Changing a nanobody against a DUF4404 family protein

Target, a DUF4404 family protein from a Myxococcales bacterium: MPRKRLQEALDALHQQLESTEELGAEDREALVEAIKDIQKALSVSRTAPPSSEGALSRRVYSLIEDLESSHPKVADLLRNVSESLANLGI

Starting nanobody, numbered sequentially along its chain: EVQLVESGGGLVQAGGSLGLSCSASGLTSPILTRGWYRQAPGKQREFVARIYDNGSTSYADTVKGRFTISRDNAKNTVYLQMNSLKPEDTAVYYCSSLTEELRAYWGQGTLVTVSS

Every structure and every effect on binding described here comes from computation rather than experiment.

Round 1. The starting nanobody is the first parent sequence, the best design so far. Modeling suggests that, upon changing L to N at position 32, D to S at 53, E to D at 101 and L to F at 102, the binder loses much of its affinity. In the parent, L32 in CDR1 rests on target I35 and K36, and L102 in CDR3 on target L17, R28 and V32. Binder D53 and E101 hardly reach the target. Disturbing both leucines may be costly, but the variant has no reliable pose to inspect, and it is dropped.

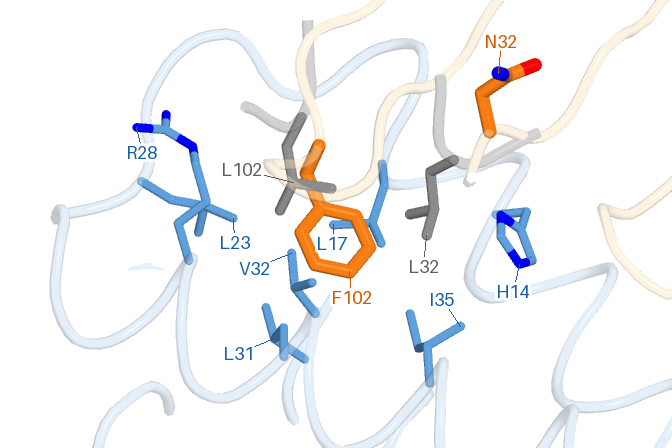
L to F at 102 and L to N at 32, with old side chains gray, new ones orange and target residues, including H14, L17, V32 and I35, blue. Each close-up shows one of several predicted models, with close polar atoms joined by dashes; the text goes by what most predictions agree on, which may be fewer bonds.

Round 2. Changing S to P at position 58 and L to Y at 102 is expected to lower affinity sharply. The parent's S58, in CDR2, touches target Q7 and hydrogen bonds to target D11. Proline lacks that hydroxyl and restricts the backbone, while tyrosine may be too large for the leucine's site. Either could explain why the variant finds no dependable placement. The parent stays.

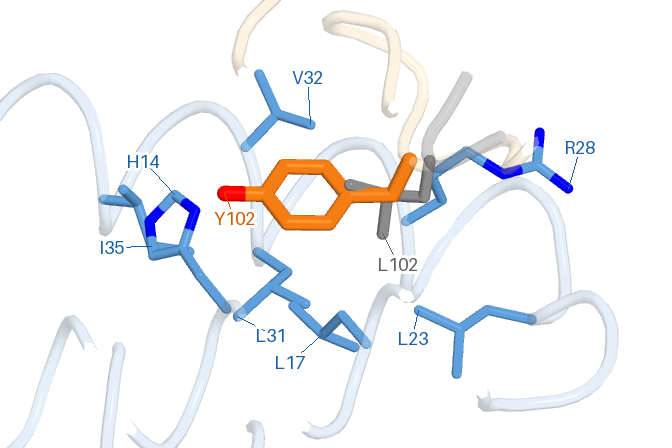
L to Y at 102, with target L17, L23, R28, L31 and V32.

Round 3. With Y to V at position 52 and S to A at 58, the interaction is predicted to suffer badly. The parent's Y52, in CDR2, lies against target L10, H14 and Q39 and hydrogen bonds to target Q7 and D11. The changes remove its ring and both side-chain hydroxyls near D11, which plausibly strips away an anchor. The variant's pose is uncertain, and neither change is kept.

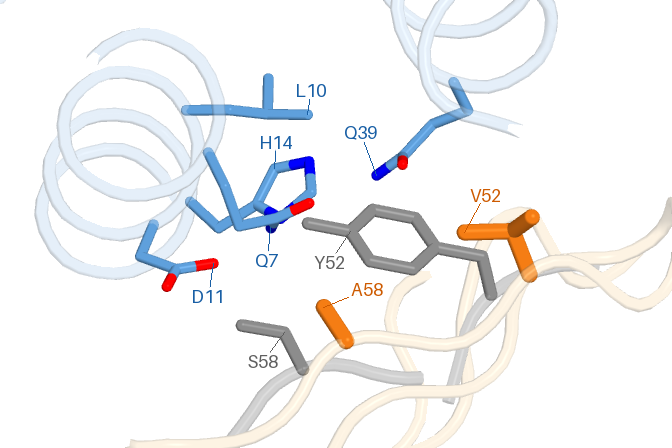
Y to V at 52 and S to A at 58, with target Q7, L10, D11, H14 and Q39.

Round 4. Once L to V at position 32, Y to L at 52, S to Q at 56 and E to Y at 100 are in place, the binder is predicted to hold the target far more loosely. The Y52 ring goes again, as does the salt bridge from E100 in CDR3 to target K36. Binder S56 has no lasting contact to lose. With no trustworthy pose, the effects cannot be separated, and the parent stands.

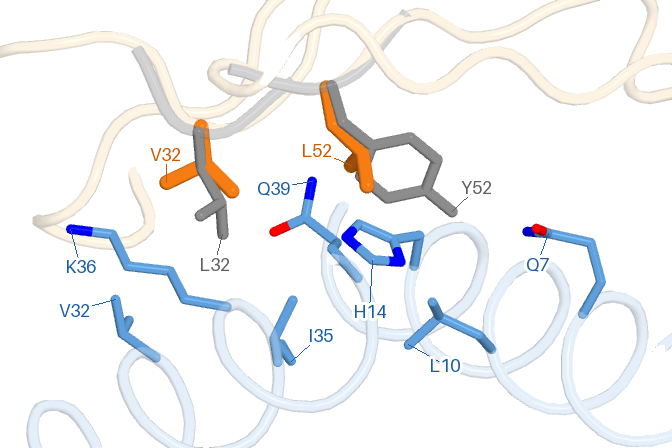
Y to L at 52 and L to V at 32, overlaid on the parent's pose, with target L10, H14, I35 and K36.

Round 5. Introducing E to D at position 100 and L to Y at 102 greatly decreases the computed affinity. Aspartate keeps the charge but has less reach toward target V32 and K36, which the parent's E100 contacts. The variant yields no convincing pose and is discarded. An aromatic residue at 102 has now accompanied several losses, though never as the only change.

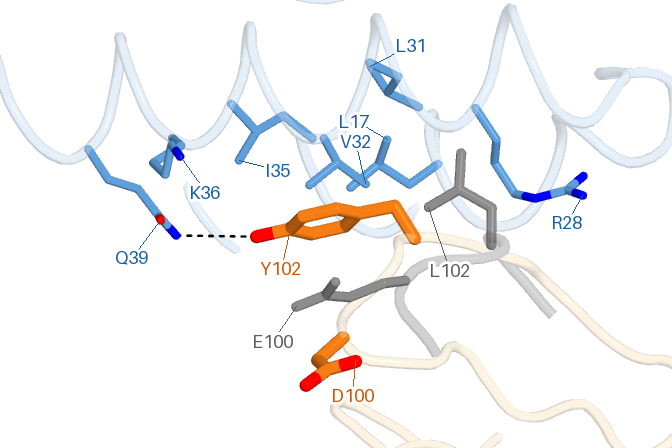
L to Y at 102 and E to D at 100, with target L17, R28, V32 and K36.

Round 6. Modeling suggests that, with T to V at position 33, E to K at 100, E to Q at 101 and L to I at 102, the binder loses considerable affinity. The parent's T33, in CDR1, lies against target H14, and valine removes its hydroxyl. Lysine at 100 would put a positive charge beside target K36, turning attraction into repulsion. That is only a suspicion, since the pose is unresolved. The parent is retained.

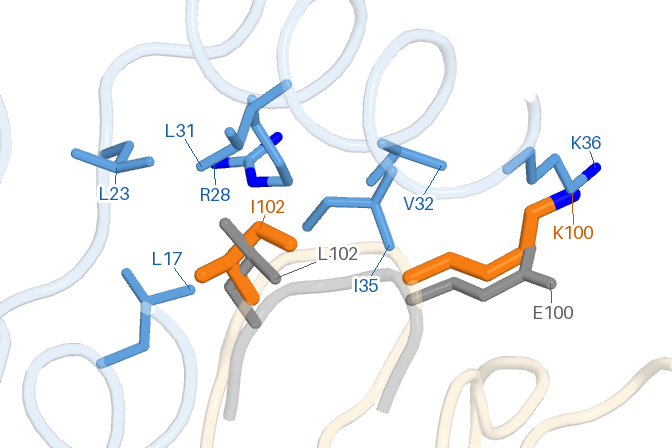
L to I at 102 and E to K at 100, with target L17, R28, V32 and K36.

Round 7. Changing T to S at position 33, N to V at 54, E to K at 101 and R to Q at 103 is expected to raise affinity. Binder S33 hydrogen bonds to target H14, where threonine only packed. In CDR2, V54 settles against target Q39, which asparagine merely grazed. In CDR3, K101 still only brushes target R28, and position 103 still has no stable contact. The first two changes offer the likelier explanation, but none is tested alone. All four enter the parent sequence.

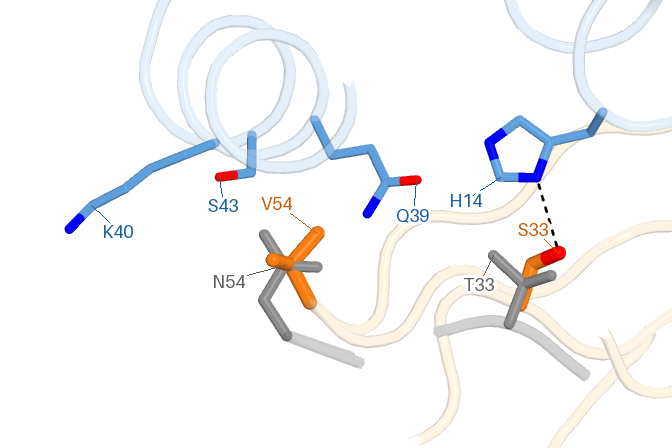
N to V at 54 and T to S at 33, with target H14, Q39, K40 and S43.

Round 8. With S to I at position 56, the interaction is predicted to benefit. Serine at this CDR2 position makes no sustained contact, whereas isoleucine reaches target L42 and S43, probably burying nonpolar surface against the leucine. Other contacts shift too: binder V54 meets target S43, and the backbones of binder L32 and T57 hydrogen bond to target Q39 and Q7, respectively. Binder Y52 gives up its bond to Q7. This single change earns the credit and is carried forward.

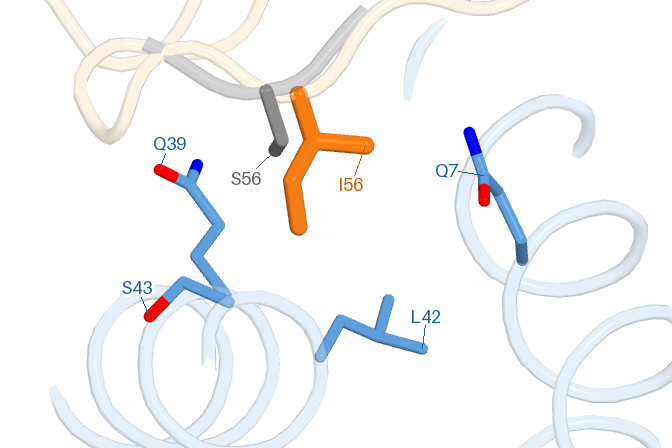
S to I at 56, with target Q7, Q39, L42 and S43.

Round 9. Once L to Y at position 32, D to R at 53, S to Y at 58 and L to V at 98 are made, the binder is expected to bind much more loosely. In the parent, S58 hydrogen bonds to target Q7 and D11, and L98 in CDR3 lies against target H14, L17 and E18. Larger residues at 32, 53 and 58 could crowd the interface, while valine could fall short at 98. No credible pose is available to check this, and the variant is set aside.

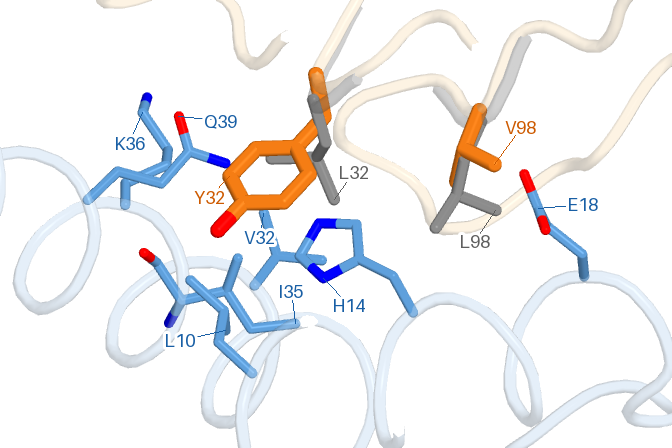
L to Y at 32 and L to V at 98, overlaid on the parent's pose, with target H14, E18, I35 and K36.

Round 10. Introducing D to Y at position 53 leaves the predicted affinity about the same. This CDR2 residue hydrogen bonds to target Q39 through its backbone, so the bond survives the swap. The ring adds packing on target K36 and Q39, and binder V54 reaches target K40, but binder S58 loses its bond to target Q7. These effects may cancel: extra contacts need not mean a better design. The parent keeps D53.

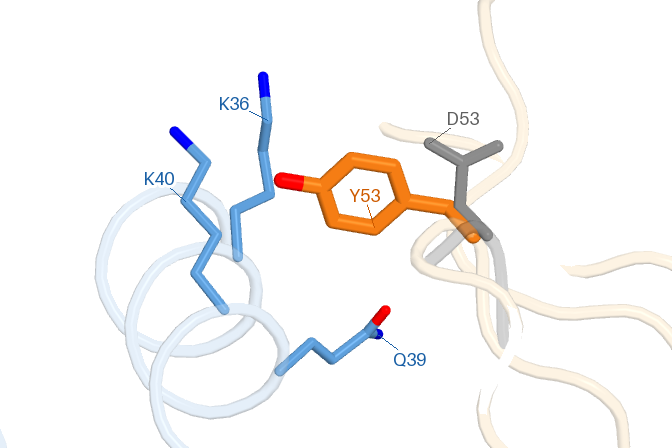
D to Y at 53, with target K36, Q39 and K40.

Round 11. Modeling suggests that, upon changing L to N at position 32 and E to W at 100, the binder gains affinity. Binder W100 gives up the salt bridge but spreads across target V32, I35, K36 and Q39, covering the patch that binder L32 used to touch. N32 instead hydrogen bonds to target H14 and keeps the backbone bond to Q39. Binder V54 adds its own backbone bond to Q39, while L98 leaves H14. Tryptophan may free position 32 for a polar role, which would fit the different result for N32 in round 1, but neither change is isolated. Both join the parent sequence.

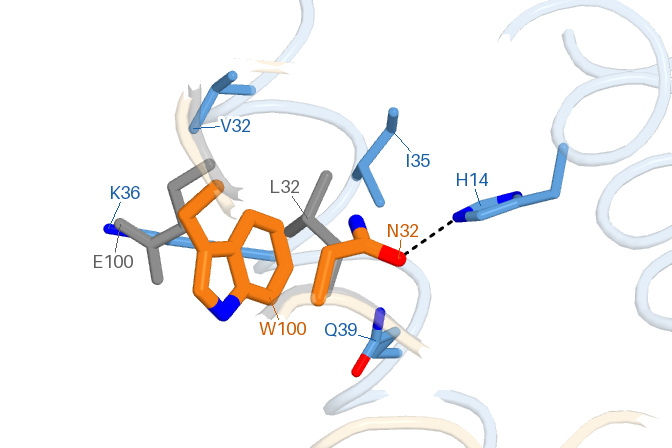
E to W at 100 and L to N at 32, with target H14, V32, I35, K36 and Q39.

Round 12. Changing Y to I at position 52 and D to T at 53 is expected to lower affinity. Binder T53 preserves the backbone bond to target Q39. I52, however, touches only Q39, losing tyrosine's packing on target L10 and H14 and its hydrogen bonds to the side chain and backbone of target D11. Binder framework residue F47 also leaves target Q15, though binder N32 gains a bond to Q39. The missing tyrosine is the likelier cause, and the parent stays.

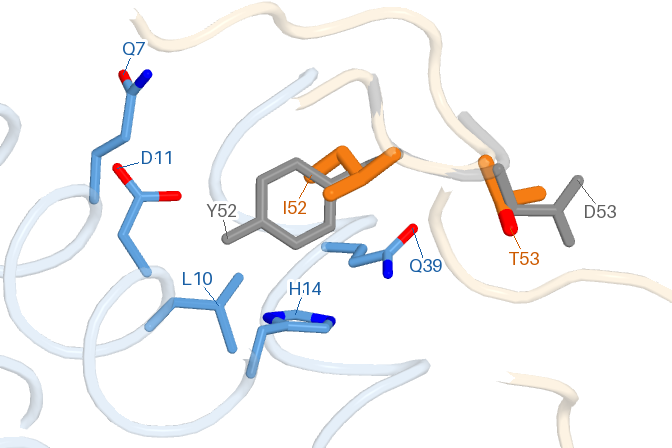
Y to I at 52 and D to T at 53, with target L10, D11, H14 and Q39.

Round 13. With S to L at position 33, the modeled interaction suffers. Serine by now only skims target H14, and leucine packs against it. Yet binder R50 loses contact with H14, F47 with target Q15, and Y52 its bond to the target D11 backbone. A further bond from binder N32 to target Q39 evidently does not compensate. The larger side chain seems to displace useful neighbors, so S33 remains.

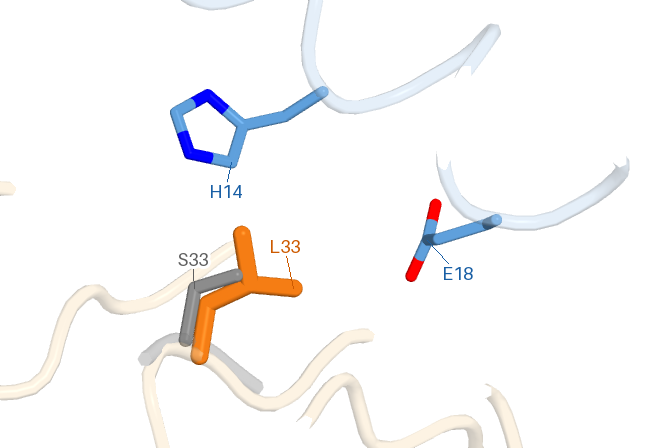
S to L at 33, with target H14 and E18.

Round 14. Once N to W at position 32, I to F at 56, L to Y at 102 and A to P at 104 are in place, the binder is predicted to bind far more loosely. Large rings replace the parent's N32 at target H14, I56 at target L42 and S43, and L102 at target L17, R28, L31 and V32. Proline may also distort CDR3 where A104 meets target E18. Crowding is plausible, but the pose is too uncertain to confirm it. Nothing is kept.

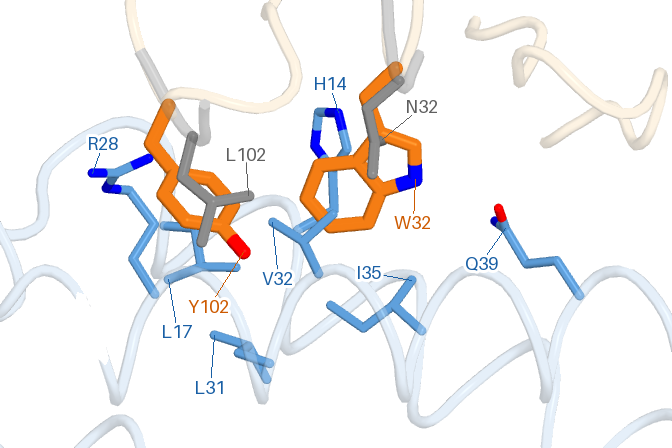
L to Y at 102 and N to W at 32, with target H14, L17, L31, V32 and Q39.

Round 15. Introducing L to I at position 102 leaves the computed affinity essentially unchanged. Isoleucine keeps the contacts with target L17, R28 and V32 and trades target L31 for L23. This largely nonpolar site appears to accept either aliphatic shape, which hints that the loss in round 6 arose from other changes. The parent keeps L102.

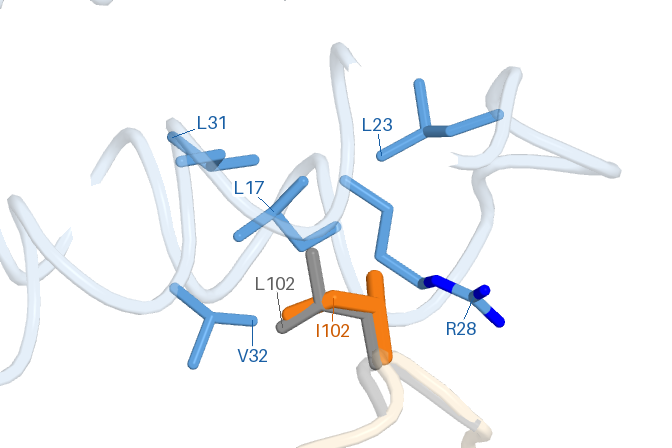
L to I at 102, with target L17, L23, R28, L31 and V32.

Round 16. Modeling suggests that, with Y to F at position 52, I to K at 56, T to K at 57 and W to G at 100, the binder loses a great deal of affinity. Binder F52 still packs but cannot hydrogen bond to target D11. K56 trades nonpolar packing for a bond to the target L42 backbone and sits near the like-charged target R3. K57 loses the backbone bond to target Q7, and G100 leaves tryptophan's patch almost bare. Binder D53 and V54 also lose their bonds to target Q39. New contacts from binder S33 and L98 to target H14, and from N32 to Q39, apparently cannot offset all this. The variant is dropped.

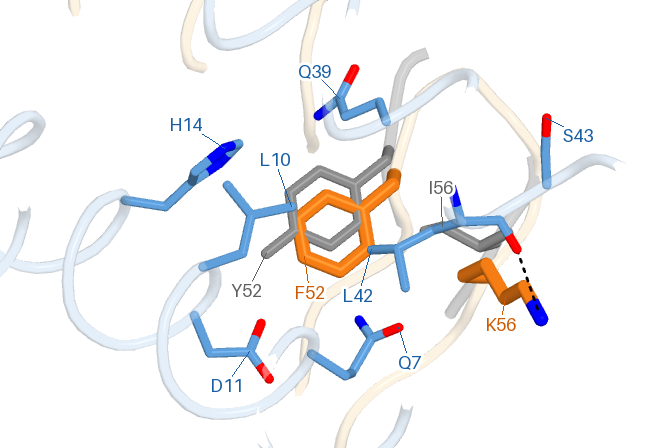
Y to F at 52 and I to K at 56, with target Q7, D11, H14, L42 and S43.

The best design overall is the parent sequence from round 11, which includes the changes of rounds 7 and 8. It has a confidently modeled interface and is predicted to bind far better than the starting nanobody.

Final nanobody: EVQLVESGGGLVQAGGSLGLSCSASGLTSPINSRGWYRQAPGKQREFVARIYDVGITSYADTVKGRFTISRDNAKNTVYLQMNSLKPEDTAVYYCSSLTWKLQAYWGQGTLVTVSS

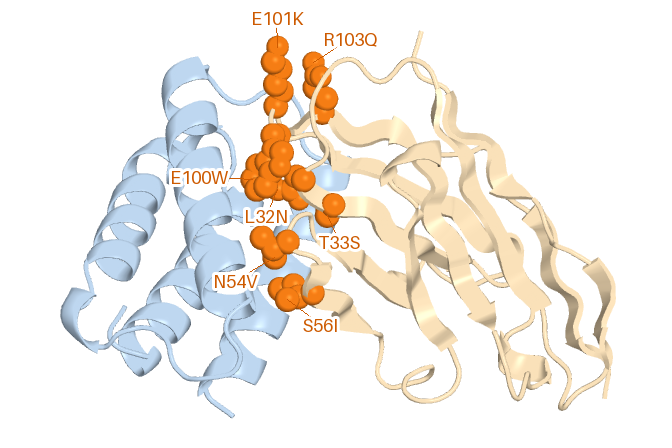
The final complex, with the target pale blue, the binder pale orange and side chains that differ from the start as orange spheres.

Against this largely helical site, the predictions favor nonpolar packing around a polar center. The packing comes from a broad aromatic at binder position 100 over target V32, I35, K36 and Q39, leucine or isoleucine at 102 against target L17 and V32, and isoleucine at 56 against target L42. In the center, binder Y52 and S58 hydrogen bond to target D11, R50 forms salt bridges with target D11 and E18, and Y37 and S96 hydrogen bond to E18, although positions 37, 50 and 96 are never varied. Target Q39 is held by backbone bonds from binder positions 32, 53 and 54.

Near target H14, the predictions favor a small residue at binder position 33 and, alongside W100, asparagine at 32. They argue against leucine at 33 and, less directly because other changes always come along, against replacing Y52 or S58, placing an aromatic at 102, or putting lysine at 56 or 100 near the target's positive charges.